The target is a bacterial acyl carrier protein.

Target sequence: MEQIRQVIKKFILENILFEDDENALDYDDSFIEKGIIDSTGVLELVNFIEEEFSVSVDDEEMIPENLDSVNKLAGFVNKKKEN

Starting antibody Fv, with VH and VL each numbered sequentially: VH: QVQLVQSGAEVKKPGSSVKVSCKASGGTSKLPLVSWVRQAPGQGLEWMGWINRNLDAANYAQKFQGRVIITADESSNTAYMELNSLKSEDTAVYYCAKRADSSESSVPIYSLGAFTIWGQGTMVTVSS VL: DIVLTQTPLSLPVSLGDQASISCRSSQSHLYSYRPIYVHWYLQKPGQSPKLLIYKTSNRLSGVPDRFSGSGSGTDFTLKISRVEAEDLGVYFCSQGGPGGRVTFGAGTKLELK

Folding the sequences together gives this model.
Amino acid sequence: MEQIRQVIKKFILENILFEDDENALDYDDSFIEKGIIDSTGVLELVNFIEEEFSVSVDDEEMIPENLDSVNKLAGFVNKKKEN
Amino acid sequence: QVQLVQSGAEVKKPGSSVKVSCKASGGTSKLPLVSWVRQAPGQGLEWMGWINRNLDAANYAQKFQGRVIITADESSNTAYMELNSLKSEDTAVYYCAKRADSSESSVPIYSLGAFTIWGQGTMVTVSS
Amino acid sequence: DIVLTQTPLSLPVSLGDQASISCRSSQSHLYSYRPIYVHWYLQKPGQSPKLLIYKTSNRLSGVPDRFSGSGSGTDFTLKISRVEAEDLGVYFCSQGGPGGRVTFGAGTKLELK
Repeated sequence: MEQIRQVIKKFILENILFEDDENALDYDDSFIEKGIIDSTGVLELVNFIEEEFSVSVDDEEMIPENLDSVNKLAGFVNKKKEN
Repeated sequence: QVQLVQSGAEVKKPGSSVKVSCKASGGTSKLPLVSWVRQAPGQGLEWMGWINRNLDAANYAQKFQGRVIITADESSNTAYMELNSLKSEDTAVYYCAKRADSSESSVPIYSLGAFTIWGQGTMVTVSS
Repeated sequence: DIVLTQTPLSLPVSLGDQASISCRSSQSHLYSYRPIYVHWYLQKPGQSPKLLIYKTSNRLSGVPDRFSGSGSGTDFTLKISRVEAEDLGVYFCSQGGPGGRVTFGAGTKLELK
């Protein structure tokens, strides 16, 4: 779980935000509400998640409950890997 | 099995608009993410954009930005593509397409842009 | 956007020949760490495209094993070991990446000599 969160946070900071400061993104920050990642950026996260963790994200699973924070993404990835 | 059924062929005048529908049926019948692709006669495929209904978001190819509007109606499992300010160069077959659900265990990992399910196509002819 | 260049644009063959179709990408990665993958479609006259190969080398269920995909970096290839009549048509490569943005190659027409 913590390893998954760290991988996701690093990706977002380096590739989406272009930010060195780890305090720029908290694990519970809403991507959409805080304007950190727009809705197209969420699809970029899906592509990263599928490749990095070898999981599939169904189109019906692309909902904010699964995708809208580092913690939500990590929880979703962990669930997909256990199945 | 999910099928995508599109609205019928249309003949349009330059400067007008067209709105093509794409309805899912069979299987779970939802269209949370669908893309639109067109093909002019004798030409290649051009991706136009997608809509993600669950994220309430759409993304368009730069070529079509400002002229295309992609929408979806979850209650009818129907997506729409509207192309405005039509020109003769917009004469094409318009397809809706989606990737398969990962619950089909024969394909362990899908990628965005690997479209396994296509509509039958809608011919739009723009002529004066 | 990523440009995919297919060669040849027309590939005349005899039945039983081996066929090879190339797809070259304008860049090797979608993101700083993610390599490009290509997908391969066959479109027969009057039909929608049909996916054959996804993520460069993975055949869809029901696609004959005479089809194979390979490649990495900027260079990708679709091979057909022994062309059959049902294989004739236009082949497209595509890629899908960040933001769900898709591009296609111009197509390669596989046709009888």

Every structure described here, and every gain, loss or lack of change, is computed rather than measured.

## Step 1: VH 55

The edit VH L55->Y in CDR-H2 ranks better than the starting design and becomes the current lead. Leucine rests against a hydrophobic patch formed by target V42, M62, I63 and P64. Tyrosine keeps these contacts and also reaches target L67, which suggests that the ring covers the patch more fully. Elsewhere, VH K98 gains a salt bridge to target D59.

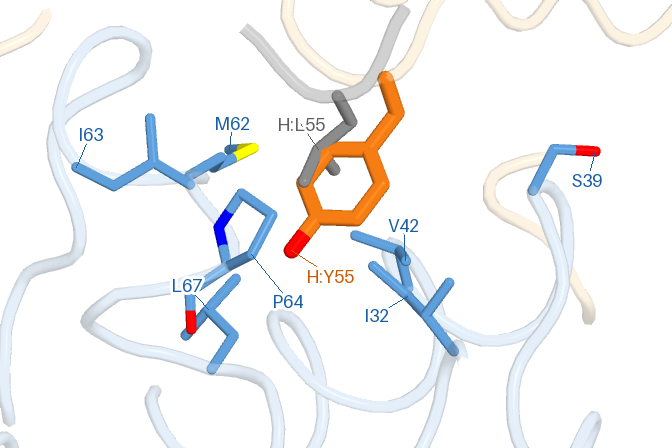
VH L55->Y beside target V42, M62, I63, P64 and L67, with the old side chain gray, the new one orange and target residues blue. In every panel, a dashed line is a polar contact in that particular model; only those that persist from model to model count as bonds in the text.

## Step 2: VH 102

For VH S102->Y in CDR-H3, the predicted effect is strongly negative. Serine hydrogen-bonds to target D58 through both backbone and side chain. Tyrosine probably cannot reproduce the short side-chain bond, but the variant has no reliable binding geometry in which to check this.

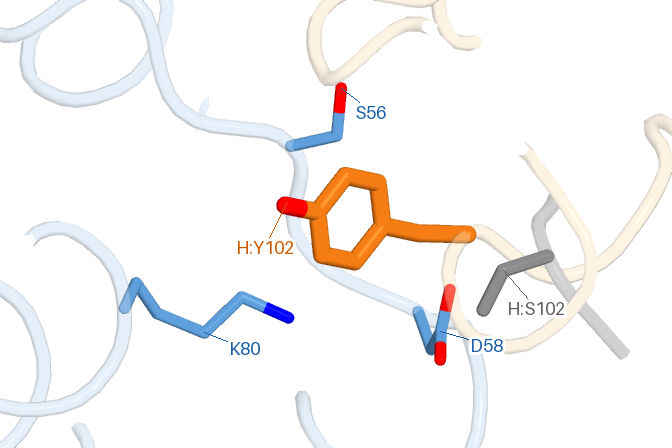
VH S102->Y with target S56, D58 and K80.

## Step 3: VH 102, VL 33 and 99

Together, VH S102->H, VL Y33->H and VL G99->W rank far worse. In the current lead, these positions hydrogen-bond to target D58, N15 and E44 respectively, the glycine through its backbone. Tryptophan may crowd that close approach, although the variant cannot be placed with confidence and no single edit can be blamed.

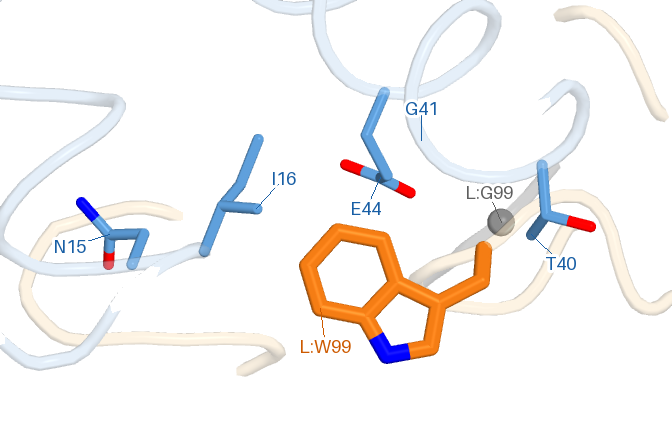
VL G99->W near target N15, T40 and E44.

## Step 4: VL 98

The predicted effect of VL P98->A in CDR-L3 is about neutral, and the current lead stays. Proline and alanine both only graze target E44, so the proline ring appears to contribute little.

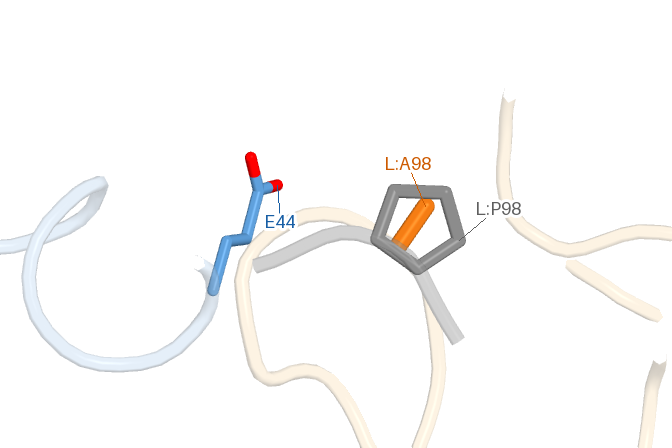
VL P98->A beside target E44.

## Step 5: VH 33, 101 and 102, VL 98

Combining VH L33->F, D101->N and S102->Y with VL P98->A is predicted to stabilize the complex, and all four edits are carried forward.

VH D101 sits close to the like charges of target D58 and D59. Asparagine removes that charge, keeps the hydrogen bond to the D59 backbone and adds one to target E60. VH F33 meets target L43, D59 and M62, as leucine does, and VL A98 remains peripheral. VH Y102 loses the serine's side-chain bond to target D58 but retains the backbone bond and leans on target S56.

Relief of repulsion is a plausible cause, though it is not isolated. The tyrosine that fares so poorly alone is tolerated alongside these edits.

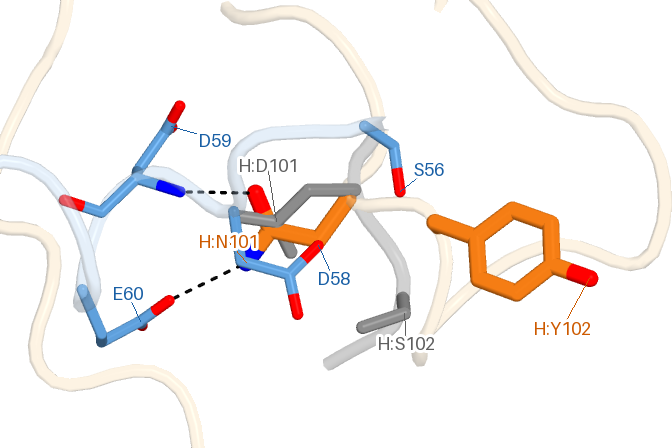
VH D101->N and S102->Y along target S56, D58, D59 and E60.

## Step 6: VH 54 and 101, VL 34 and 98

A variant with VH N54->Y and N101->Y plus VL R34->Y and A98->R is far inferior by the score. In the current lead, VH N54 touches target I63, VH N101 hydrogen-bonds to target D59 and E60, and VL R34 lies against target N47. The added bulk may not fit, but the modelled complex is too uncertain to show the new contacts.

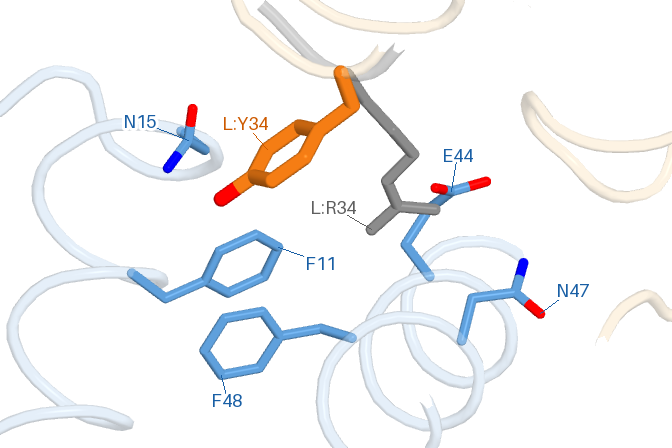
VL R34->Y, overlaid on the earlier design's pose, near target F11, N47 and F48.

## Step 7: VL 37

VL Y37->L in CDR-L1 ranks much worse. The tyrosine lies against target E51, which a shorter leucine may fail to reach. No dependable placement emerges, and that contact alone hardly explains so large a drop.

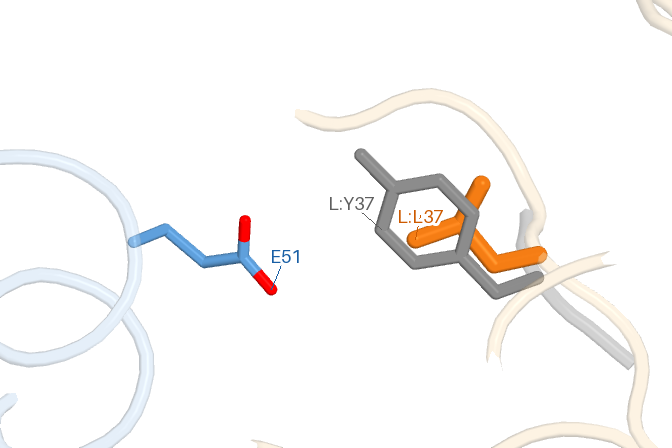
VL Y37->L beside target E51.

## Step 8: VL 34

On its own, VL R34->Y is predicted to destabilize the complex greatly. This CDR-L1 position trades its contact with target N47 for target F11 and F48, the antibody shifts, and VL Y33 leaves target N15. The new aromatic contacts apparently cannot replace a flexible, positive side chain beside an acidic helix.

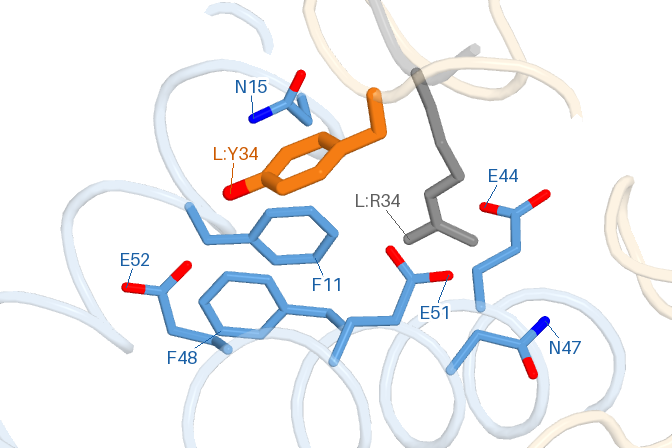
VL R34->Y among target F11, N15, E44, N47 and F48.

## Step 9: VH 32, 33 and 101

The joint predicted effect of VH P32->K, F33->M and N101->R is strongly negative. All three original residues touch target D59, within the acidic stretch from D58 to E60. Positive charge might seem suitable there, yet the variant finds no well-defined placement. Long side chains may be hard to accommodate so close to the surface.

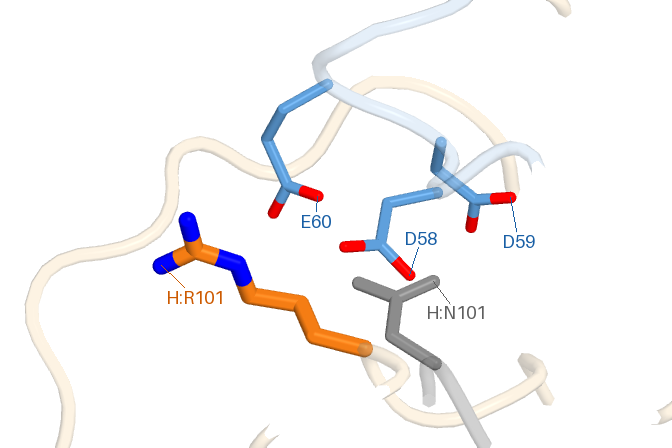
VH N101->R facing target D58, D59 and E60.

## Step 10: VH 52 and 101, VL 31 and 37

With VH N52->S and N101->G plus VL Y31->W and Y37->I, the design ranks far worse. VH N52 makes little contact, but the other edits remove the amide that bonds to target E60, the hydroxyl that bonds to target E44 and the ring beside target E51. Any of these losses could matter, and the new arrangement is too uncertain to decide among them.

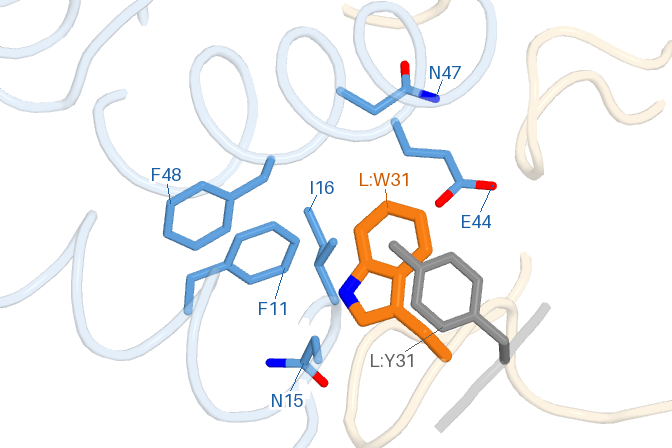
VL Y31->W near target F11, N15, E44 and F48.

## Step 11: VH 52

VH N52->L in CDR-H2 is superior by the score and joins the current lead. Asparagine only brushes target L43 and M62, whereas leucine settles against M62. A nonpolar side chain probably suits this hydrophobic surface better. VH S103 also gains a backbone hydrogen bond to target D58, although the VH K98 salt bridge to target D59 and the VL Y31 hydrogen bond to target E44 are lost.

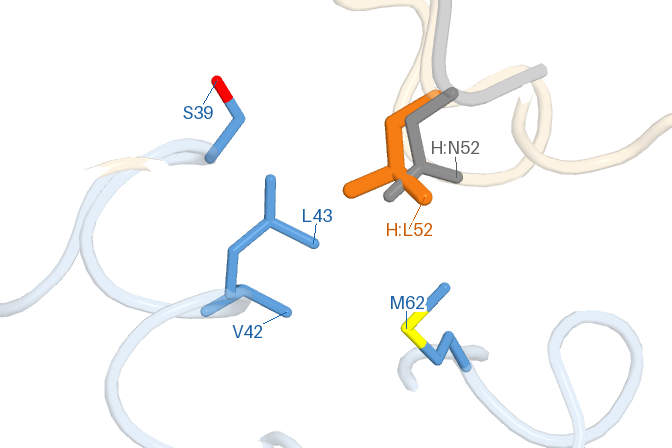
VH N52->L near target V42, L43 and M62.

## Step 12: VH 55, 103 and 110

The set VH Y55->L, S103->A and Y110->W ranks worse. Alanine gives up both of the serine's hydrogen bonds to target D58. Leucine exchanges target I32 and V42 for I37 and M62, while tryptophan extends its position's contact from target S56 to S54 and V55. That wider contact seems insufficient to offset the lost bonds and the reversal of step 1.

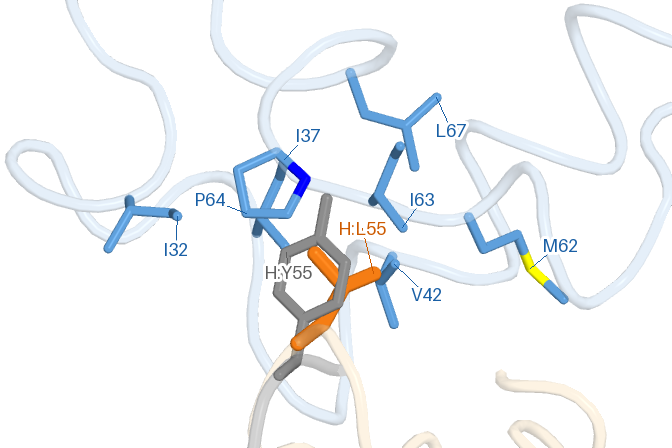
VH Y55->L among target I32, I37, V42, M62, I63 and P64.

## Step 13: VH 99 and 102, VL 31 and 33

VH R99->L and Y102->L, made with VL Y31->V and Y33->F, are predicted to destabilize the complex severely. VH R99 forms salt bridges with target E50 and D59 and hydrogen-bonds to the target V57 backbone. The three tyrosines between them meet target S56, D58, E44, F11 and N15. None of the replacements holds a consistent contact, and the antibody moves. Losing the arginine is a likely contributor.

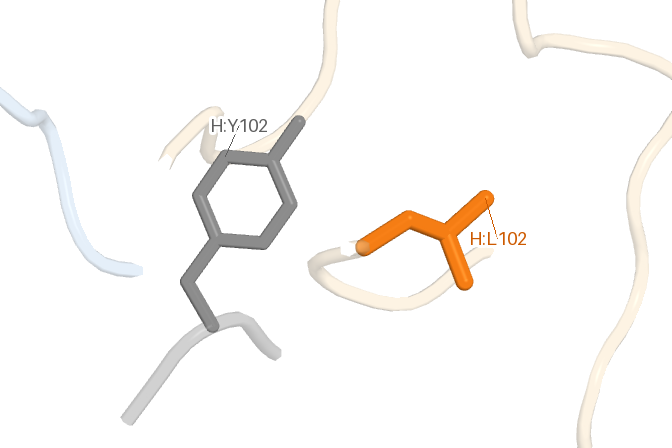
VH Y102->L, with the old binder overlaid on the new pose and no target residue near enough to draw.

## Step 14: VH 32, 104 and 109

The predicted effect is positive for VH P32->A, E104->D and I109->S, and all three enter the current lead. Alanine preserves proline's contacts with target D59 and E60 and adds a backbone hydrogen bond to E60, plausibly through the amide hydrogen that proline lacks. The neighboring VH L31 backbone also bonds to that glutamate. In CDR-H3, VH S109 gains a backbone bond to target S56 where isoleucine has no lasting contact, while VH 104 stays unengaged. Either loop could account for the gain.

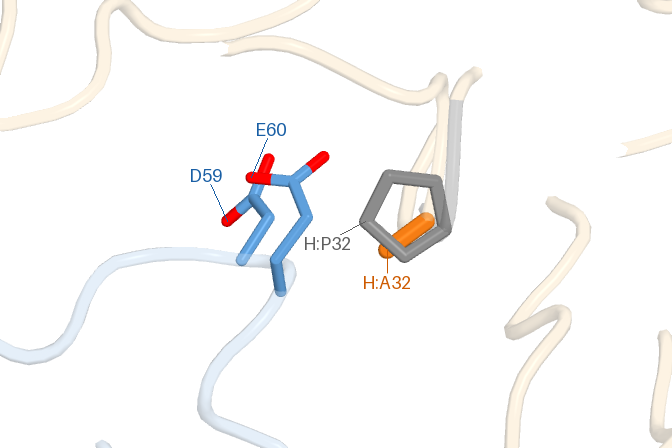
VH P32->A beside target D59 and E60.

## Step 15: VL 31

VL Y31->F ranks about level with the current lead and is not retained. Both rings rest on target E44, so the hydroxyl appears dispensable in this setting.

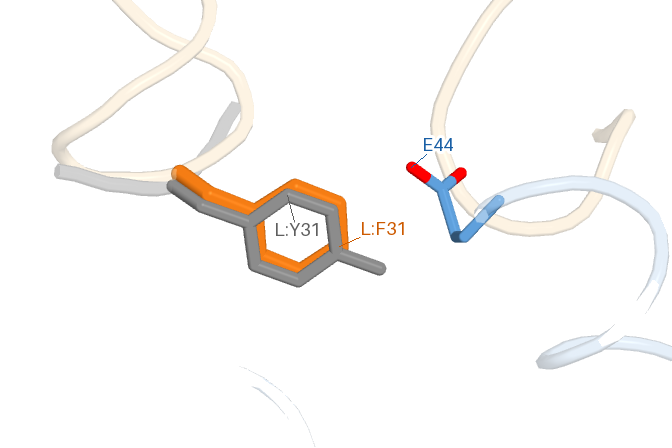
VL Y31->F against target E44.

## Step 16: VH 30 and 112, VL 34

The combination of VH K30->I, VH L112->D and VL R34->E is inferior by the score. Isoleucine scarcely reaches target E60, and the backbone bonds from VH 30 to 32 to that residue disappear. Aspartate gives up leucine's close packing with target L43, V46 and M62. VL E34 still hydrogen-bonds to target N47, but loses the salt bridge to target E44 and brings negative charge near target E51. Each change plausibly carries a cost.

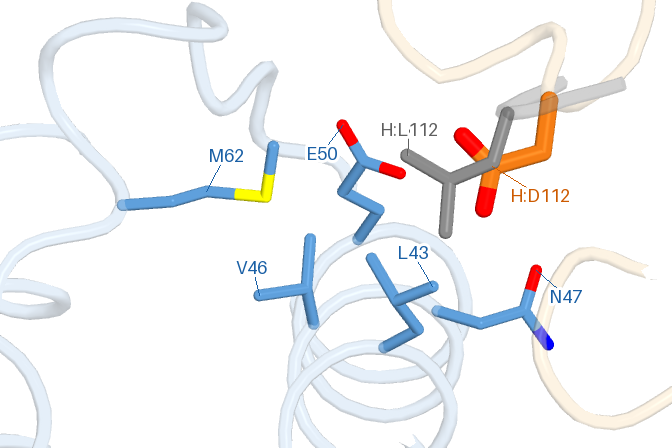
VH L112->D near target L43, V46, N47 and M62.

## Step 17: VH 31, 32, 103 and 112

VH L31->E, A32->S, S103->R and L112->W together rank far worse. Arginine gains a salt bridge to target E60, serine bonds to the target D59 backbone, and tryptophan keeps contact with target L43, V46 and M62. However, VH E31 approaches the like charge of target D59, and the CDR-H1 backbone bonds to target E60 vanish, as does the VH 103 side-chain bond to target D58. These costs seem to outweigh the gains.

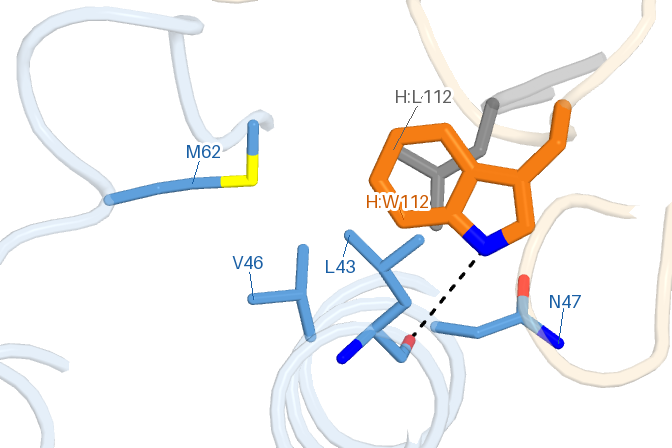
VH L112->W among target L43, V46, N47 and M62.

## The resulting design

The best design is that of step 14, which ranks far better than the start. It carries VH P32->A, L33->F, N52->L, L55->Y, D101->N, S102->Y, E104->D and I109->S, with VL P98->A.

Final sequence: VH: QVQLVQSGAEVKKPGSSVKVSCKASGGTSKLAFVSWVRQAPGQGLEWMGWILRNYDAANYAQKFQGRVIITADESSNTAYMELNSLKSEDTAVYYCAKRANYSDSSVPSYSLGAFTIWGQGTMVTVSS VL: DIVLTQTPLSLPVSLGDQASISCRSSQSHLYSYRPIYVHWYLQKPGQSPKLLIYKTSNRLSGVPDRFSGSGSGTDFTLKISRVEAEDLGVYFCSQGGAGGRVTFGAGTKLELK

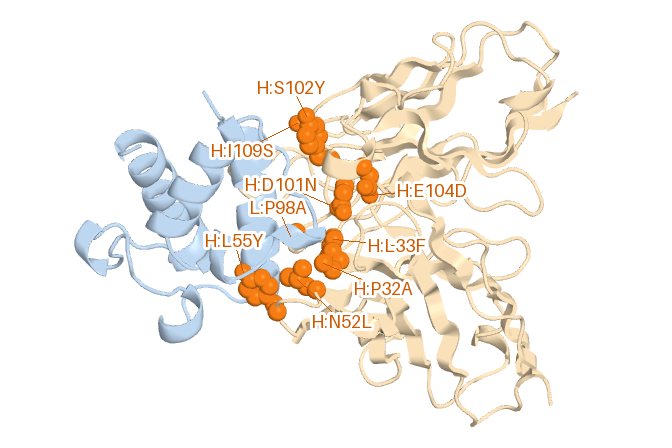
The final complex, with the target pale blue, the binder pale orange and side chains that differ from the start as orange spheres.

The predictions favor nonpolar and aromatic cover for target V42, L43, V46 and M62 to P64, supplied by VH F33, W50, L52, Y55 and L112. Among these, L52 and Y55 have the support of single edits.

Around target E50 and S56 to E60, they favor salt bridges from VH K98 and R99, compact neutral polar side chains at VH 101 and 103, and backbone hydrogen bonds from VH 30 to 32, 102 and 109. Along target E44 to E51, they favor positive VL R34 and K55, tyrosine at VL 37, and either tyrosine or phenylalanine at VL 31.

They disfavor tyrosine at VL 34, leucine at VL 37, and tyrosine at VH 102 without accompanying edits. On the less direct evidence of combined edits, they also argue against placing acidic side chains near the target's carboxylates or hydrophobic patch, removing VH R99, and crowding VH 101 with a large residue.